# Designing a minibinder against a RidA family protein

This site on a RidA family protein poses a mixed chemical problem. It is built mostly from loops, where aromatic and aliphatic side chains lie among charged ones, so a binder must cover greasy surface while also satisfying polar groups.

Target sequence: MTETRTIKRVPHPWKHVKGRSAGSIHGDLVWLAGVADTDAPDIDVQTTDLFAKLDRLLADAGADRTRILSASIHLADLKDKPVFDRAWDRWVGDDPAHWPQRTCVGGELIGRYLVEIKLVATRR

Starting minibinder, 68 residues: SLPGVDPEYEPYVERVNAESDEEAVDVLRKALRAAGLPADPALSFEDLVDRYGFDATTRVIVAYLKAQ

In silico complex, binder last:
């Protein structure tokens, strides 16, 4: 009972980055957010890198890409959306039962990042 | 292991994480300077990570520590 009310944090890899976590786990739900680890000026490269990173974080949390409930996509430039969407479609696959609810907006991102994703998933 | 960190980089990230805030930002400033990048002394570790991004910050720290 007490354990199910506890919020488990996925810490930021740099301890000295204060005030935020890479994710949160509470009960059956997982919240994750991230940008690519690479800053290459290529939306396809950054998106592919970010998806691999999210796969690792989801797996560590007991989830996977088929268990994503909701995803919020921020693109630095909405002209990149067609390239992003092709990579997204390959990543989530062809089974509609696995397609998350999704939004996609444009906006300035930190550094040289072209894409940022926040998602909510359910744990196995 | 450290979430989202390349296993090759983990030991270096752990070394810096074990330092005080002051020592960690000093390492990052030295690493940035060694890479030819500005290292404004008024910026915290977090500010510099925000400025340069996670990947570039980690790469310069790892390169710096390997060179020591």
């Amino acid at each position: 009972m007490t354990e199910t009310r506890t919020i488990k944090r996925v810490p930021h890899p740099w301890k000295h980055v204060k005030g935020r976590s890479a994710g949160s786990i509470h009960g059956d739900l997982v919240w994750l957010a991230g940008v690519a680890d690479t800053d290459a000026p290529d939306i396809d490269v950054q998106t592919t890198d970010l998806f691999a990173k999210l796969d690792r974080l989801l797996a560590d949390a007991g989830a996977d890409r088929t268990r994503i409930l909701s995803a919020s996509i921020h693109l630095a430039d909405l002209k990149d959306k067609p390239v992003f969407d092709r990579a997204w479609d390959r990543w989530v696959g062809d089974d509609p039962a696995h397609w998350p609810q999704r939004t996609c907006v444009g906006g300035e991102l930190i550094g040289r990042y072209l894409v940022e994703i926040k998602l909510v998933a359910t744990r196995r | 292991s450290l979430p989202g960190v390349d296993p090759e980089y983990e030991p270096y990230v752990e070394r810096v994480n074990a330092e005080s805030d002051e020592e960690a930002v000093d390492v990052l400033r030295k690493a940035l300077r060694a890479a030819g990048l500005p290292a404004d002394p008024a910026l915290s570790f977090e500010d510099l990570v925000d400025r340069y991004g996670f990947d570039a910050t980690t790469r310069v720290i790892v390169a710096y520590l390997k060179a020591q």

All structures and effects on binding described here are computed, not measured. Each step makes one or more replacements in the template, the best binder design so far.

## 1. D21->E

The predicted binding outlook for D21->E is neutral, and the template stays. In binder helix 2, D21 hydrogen-bonds to target H16 and forms a salt bridge with target K18. The longer glutamate only rests against H16 but keeps the bridge, which may be why it is tolerated.

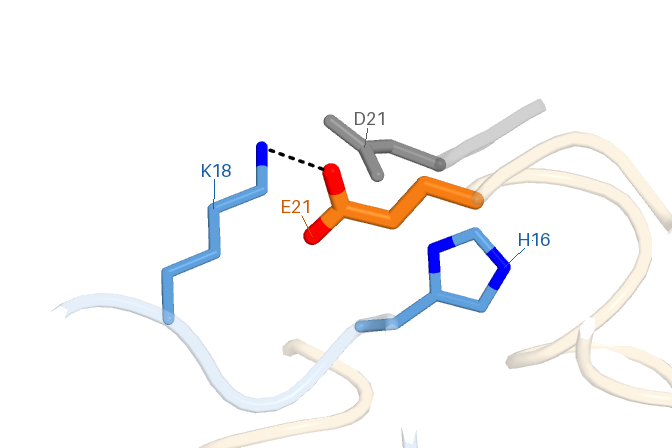
D21->E beside target H16 and K18, with the old side chain gray, the new one orange and target residues blue. Throughout, dashed lines are the polar contacts of just the one model drawn; only those that persist from model to model count as bonds in the text.

## 2. E46->S and A56->R

The variant with E46->S and A56->R is predicted to bind more strongly, and becomes the template. In helix 3, binder E46 touches target V17, bonds to the K18 backbone and pairs with R20. Serine gives up the packing and charge pair, but hydrogen-bonds to the target backbone at both H16 and K18.

In helix 4, binder A56 hardly reaches target D39, whereas arginine forms a salt bridge with it, despite the like charge of target R112 nearby. Either replacement could account for the gain.

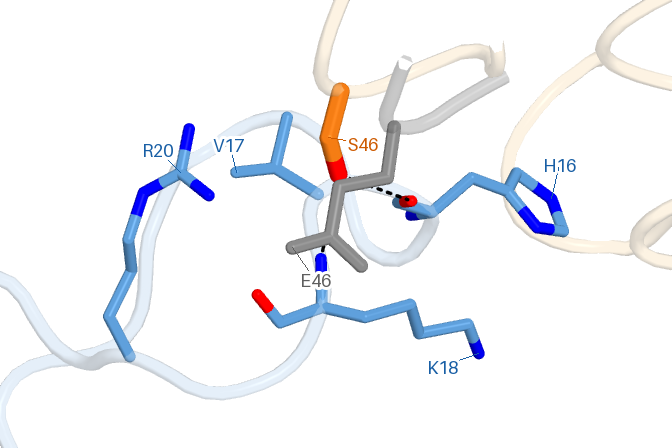
E46->S with target H16, V17, K18 and R20.

## 3. F45->S and D50->Y

With F45->S and D50->Y, the binder is expected to hold the target far more loosely, so neither is kept. In the template's helix 3, F45 covers target W14, H16 and V17, while D50 pairs with target R20 and touches I110. The variant cannot be placed reliably on the target. Removing both a hydrophobic anchor and a salt bridge is a plausible cause.

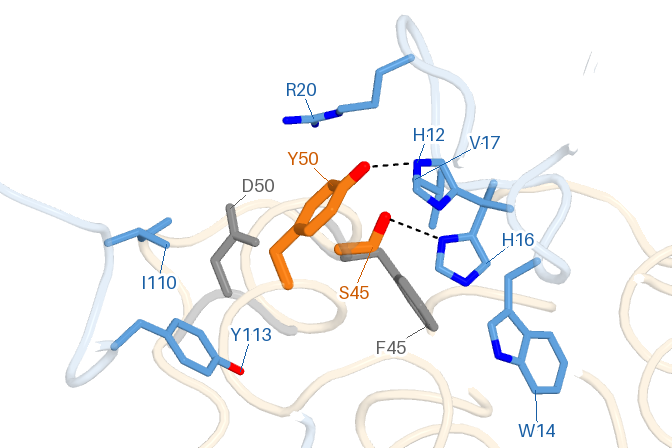
D50->Y and F45->S with target residues including W14, H16, V17 and R20.

## 4. A63->E

Versus the template, A63->E is modelled as an equally good binder, and is not adopted. Neither side chain at this helix 4 position makes lasting contact with the target.

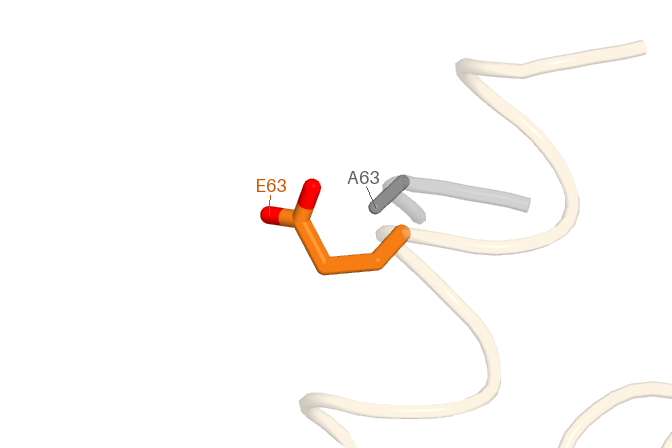
A63->E, with no target residue near enough to draw.

## 5. E10->R

The computed binding outlook for E10->R is positive, and it joins the template. This reverses a charge in helix 1, but neither residue steadily touches the target, so the contacts do not explain the gain.

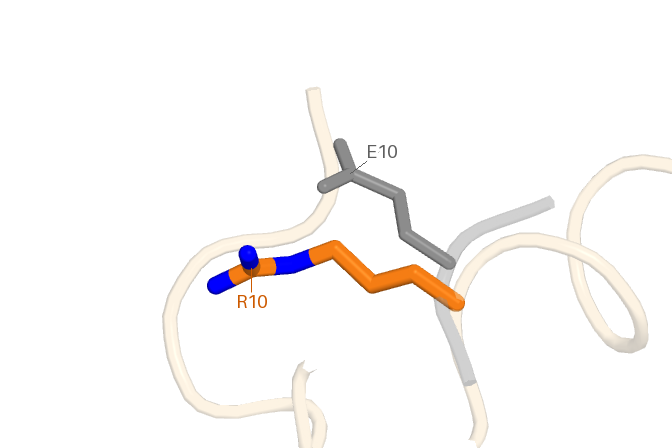
E10->R, with no target residue within drawing range.

## 6. R51->Y

The R51->Y variant is predicted to bind much less strongly than the template, and is dropped. Both residues only graze target G111 from helix 3. Elsewhere, binder D55 no longer sits close to the like charge of target D37. Neither observation explains so large a loss.

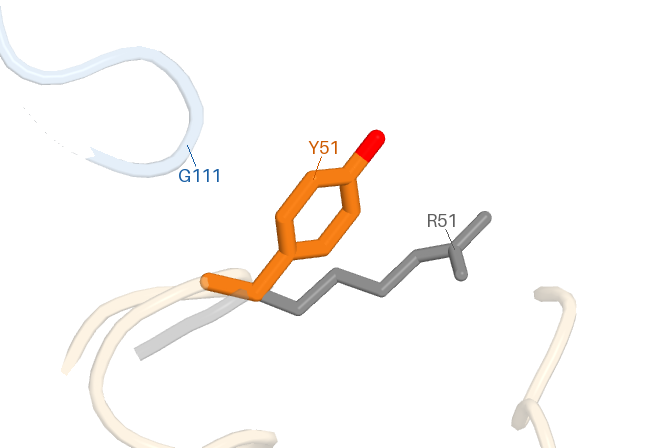
R51->Y beside target G111.

## 7. L2->E, G53->Y and F54->W

With L2->E, G53->Y and F54->W, modelled binding is far looser, and the template stands. Binder loop position 2 touches target P13 either way. Tyrosine in the loop before helix 4 adds packing against target I110 and Y113, where glycine only brushed Y113.

In helix 4, binder W54 keeps target P13 and W14 but loses H12, and binder R56 loses its bridge to target D39. Two enlarged neighbours may unsettle this helix, though no single replacement can be blamed.

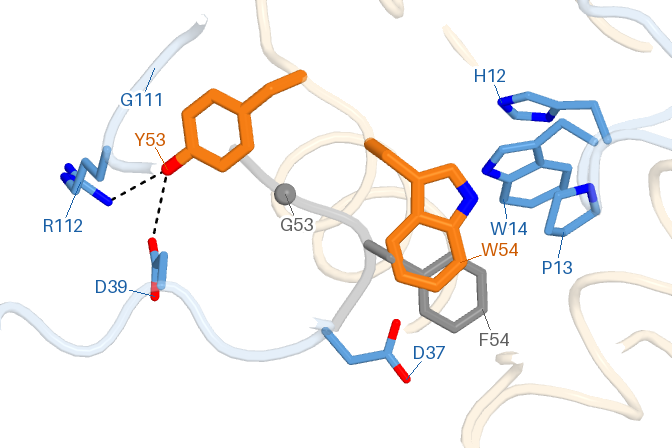
F54->W and G53->Y with target residues including H12, P13, W14 and D39.

## 8. D21->P

Versus the template, D21->P is predicted to be much the weaker binder, and is rejected. Proline lies against target H16 but has neither aspartate's hydrogen bond to it nor the salt bridge to target K18. Since glutamate is tolerated, the missing charge probably matters.

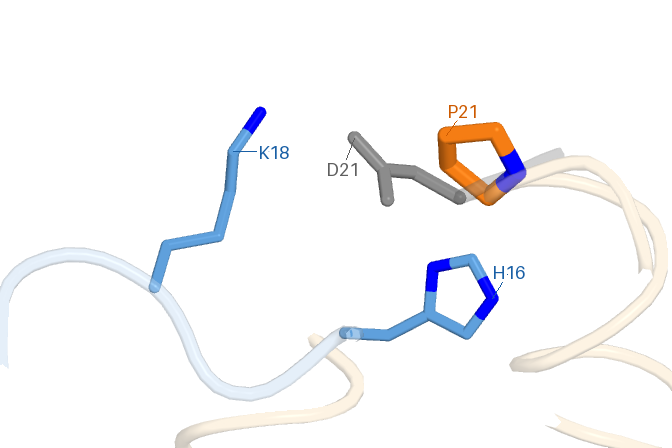
D21->P with target H16 and K18.

## 9. V13->W, N17->D and V49->L

The predicted outlook for V13->W, N17->D and V49->L is strongly negative, and none is kept. In helix 1, binder W13 retains valine's contact with target W14 and adds packing and a hydrogen bond to target P13, which binder V5 stops touching. In helix 3, L49 meets target W14 instead of V17.

Binder N17 hydrogen-bonds through its side chain to the target backbone at P13 and K15. Aspartate lacks the amide donor and loses those bonds, along with packing on W14. That may contribute, but it is not tested alone.

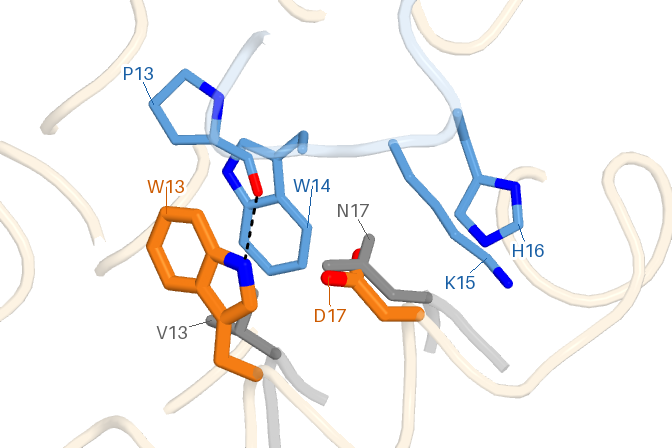
N17->D and V13->W with target P13, W14, K15 and H16.

## 10. V16->I, S46->E and T58->S

The variant with V16->I, S46->E and T58->S is computed to bind far less strongly, and is discarded. In helix 1, I16 preserves valine's contacts with target W14 and H16. Binder E46 regains target V17 and R20 but loses serine's bond to the K18 backbone. In helix 4, S58 loses threonine's hydrogen bond and packing with target W14. The changes at 46 and 58 are the likelier causes.

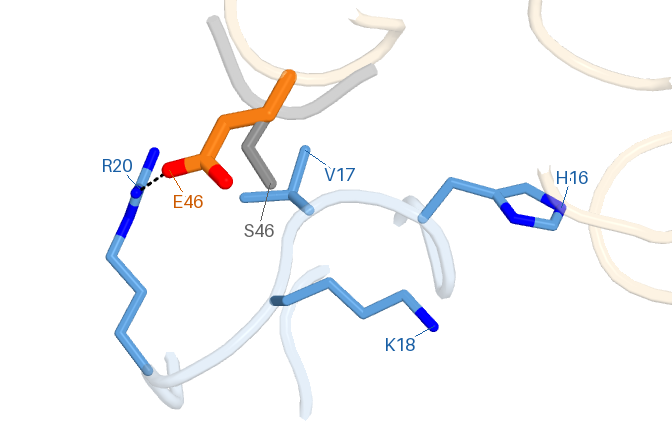
S46->E with target H16, V17, K18 and R20.

## 11. A24->V and F45->R

With A24->V and F45->R, binding is expected to be much looser, so the template is unchanged. In helix 2, valine touches target H16 as alanine does. Binder R45 abandons target W14, H16 and V17 and scarcely reaches K18. The binder shifts, and its S46, V49 and F54 each lose a contact. A charged side chain probably suits this largely nonpolar patch poorly, though valine's share is unknown.

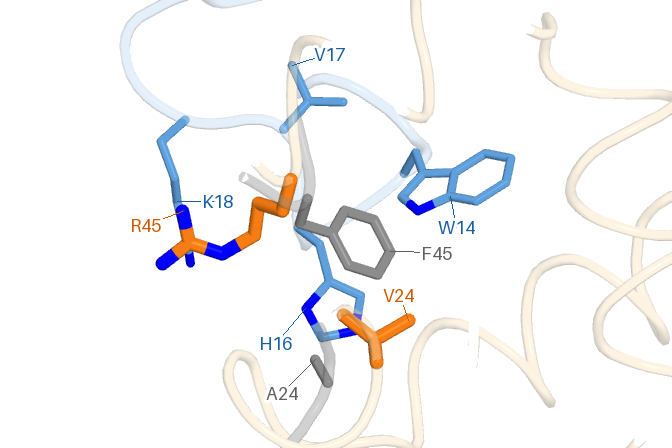
F45->R and A24->V with target W14, H16, V17 and K18.

## 12. E19->T

Versus the template, E19->T is predicted to bind about equally well, and is not retained. This binder loop residue hydrogen-bonds to target H16 through its backbone, which likely explains why the side chain can change.

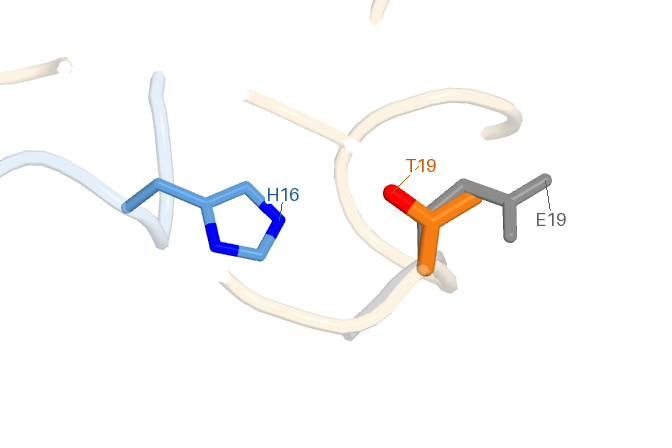
E19->T beside target H16.

## 13. V49->I

The modelled binding outlook for V49->I is neutral, so valine stays. Isoleucine keeps target V17 and extends from helix 3 to target W14, while binder F54 picks up target V35. The extra packing brings no evident benefit.

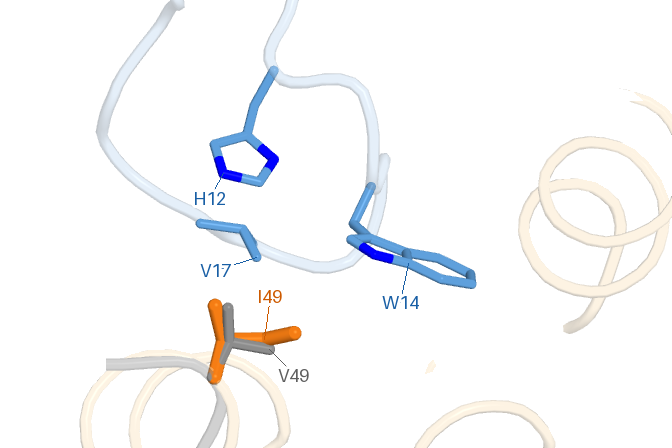
V49->I with target H12, W14 and V17.

## 14. F45->I

The F45->I variant is predicted to bind less strongly than the template, and is set aside. Isoleucine keeps target H16 but loses W14 and V17. Hydrophobicity alone seems insufficient here, and the breadth of the phenyl ring is probably what spans all three.

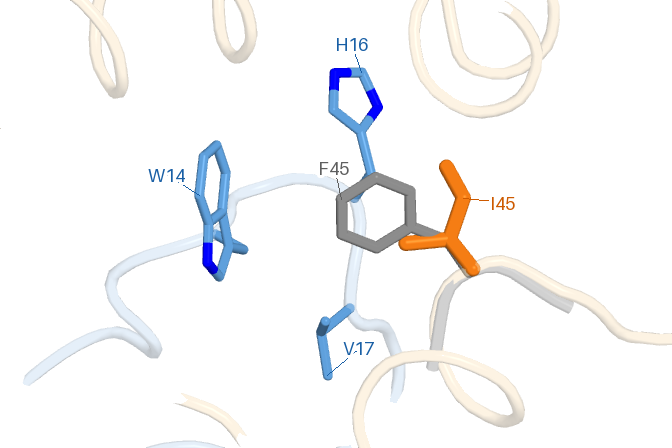
F45->I with target W14, H16 and V17.

## 15. V13->G and D50->W

With V13->G and D50->W, computed binding is far looser, and both are dropped. Glycine nearly loses touch with target W14 and may destabilize helix 1. Binder W50 lies against target H12, R20, V35 and Y113, but forfeits the salt bridge to R20 and the contact with I110. Either replacement could be responsible.

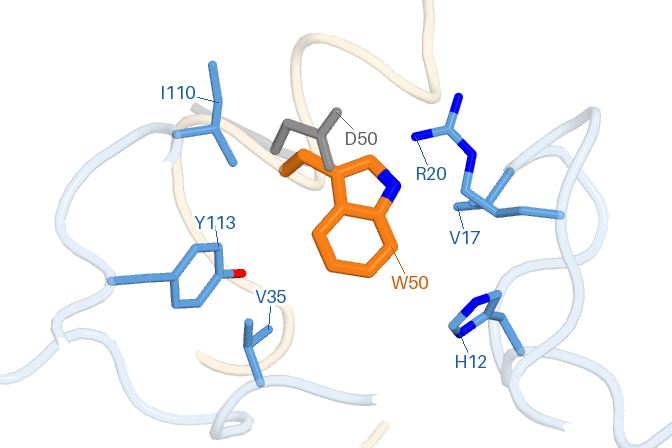
D50->W with target H12, V17, R20, V35, I110 and Y113.

## 16. D55->I

Versus the template, D55->I is expected to be a far weaker binder, and is rejected. In helix 4, D55 sits against target D37 despite their like charges. Isoleucine removes that repulsion and touches target D37 and T38, but binder R56 loses its salt bridge to target D39. Aspartate may help organize this end of the helix.

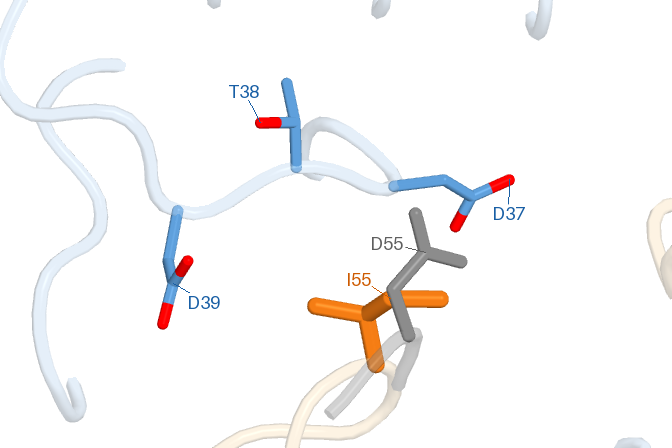
D55->I with target D37, T38 and D39.

## 17. D55->N

The predicted outlook for D55->N is strongly negative, so aspartate remains. Asparagine is similar in shape and still touches target D37, and binder R56 keeps its bridge. Loss of that bridge therefore cannot explain both results at position 55. The carboxylate itself seems to matter, for reasons the contacts do not reveal.

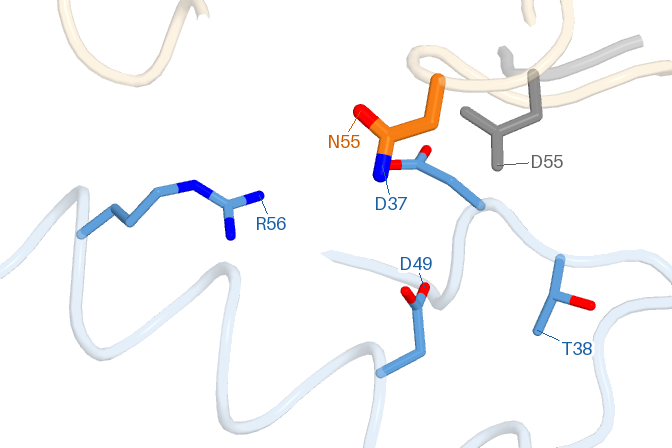
D55->N with target residues D37, T38, D49 and R56.

## 18. D21->Y

The D21->Y variant is modelled to bind less strongly than the template, and is not kept. Tyrosine rests on target H16 without aspartate's hydrogen bond or its bridge to target K18, and binder V16 loses its backbone bond to H16. Together with glutamate and proline, this suggests a preference for an acid.

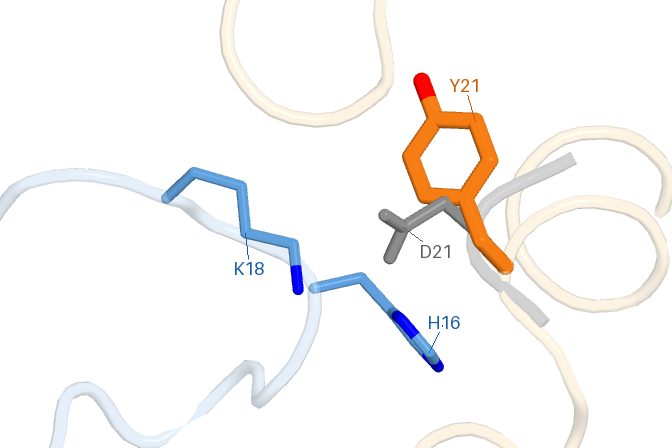
D21->Y with target H16 and K18.

## 19. Y9->D, E19->M and R51->L

With Y9->D, E19->M and R51->L, predicted binding is tighter, and all three enter the template. Position 9 in helix 1 has no stable target contact before or after. Binder M19 keeps the backbone bond to target H16, and L51 skims target R112 as well as G111. Binder N17 gains a bond from its backbone to target K15. These small changes do not clearly explain the gain or single out a replacement.

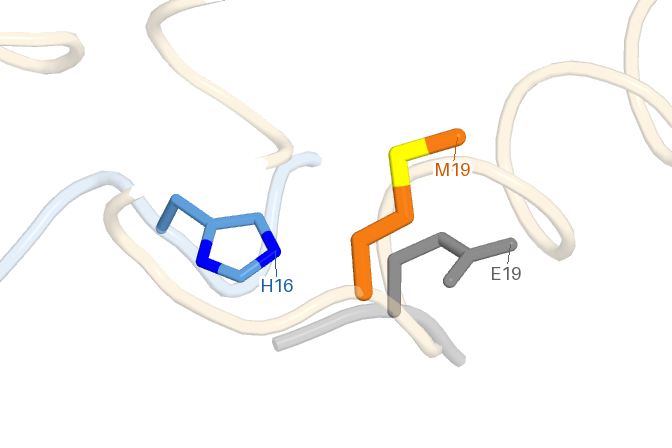
E19->M beside target H16.

## The resulting design

The best design is the template after step 19, carrying Y9->D, E10->R, E19->M, E46->S, R51->L and A56->R. It is predicted to bind far better than the start, with a confidently modelled interface.

Final sequence: SLPGVDPEDRPYVERVNAMSDEEAVDVLRKALRAAGLPADPALSFSDLVDLYGFDRTTRVIVAYLKAQ

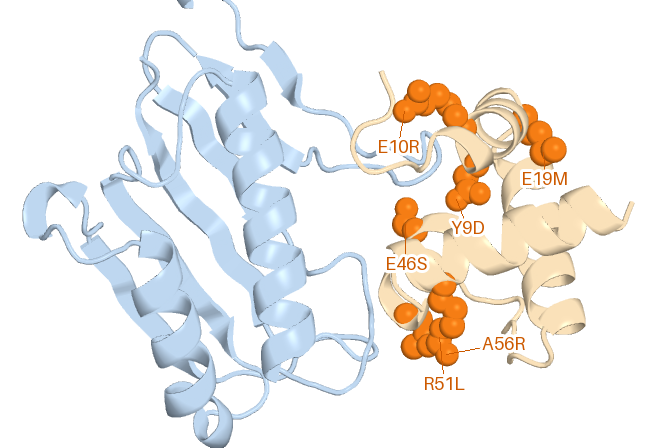
The final complex, with the target pale blue, the binder pale orange and side chains that differ from the start as orange spheres.

## What this target wants from a binder

The predictions favor a binder that surrounds the target loop from H12 to K18. Binder V13, V16, F45, F54, T58 and I61 enclose target W14, with T58 also supplying a hydrogen bond. Phenylalanine is the best residue tried at binder position 45, while valine or isoleucine serves at 49. The target loop's backbone is met by the small polar side chains of binder N17 and S46, although neither is tested alone.

Around this core, the predictions favor an acid at binder position 21 facing target K18, and aspartate at 55 despite nearby target D37. Binder D50 facing target R20 and binder R56 facing target D39 are supported only by combined replacements. Arginine at binder position 10 helps without steady contact.

The predictions argue against shrinking or charging binder F45, removing the charge at 21 or 55, and placing tyrosine at 51. Combinations that introduce larger aromatics at binder positions 13, 50, 53 or 54 also fare poorly, even when they add contacts.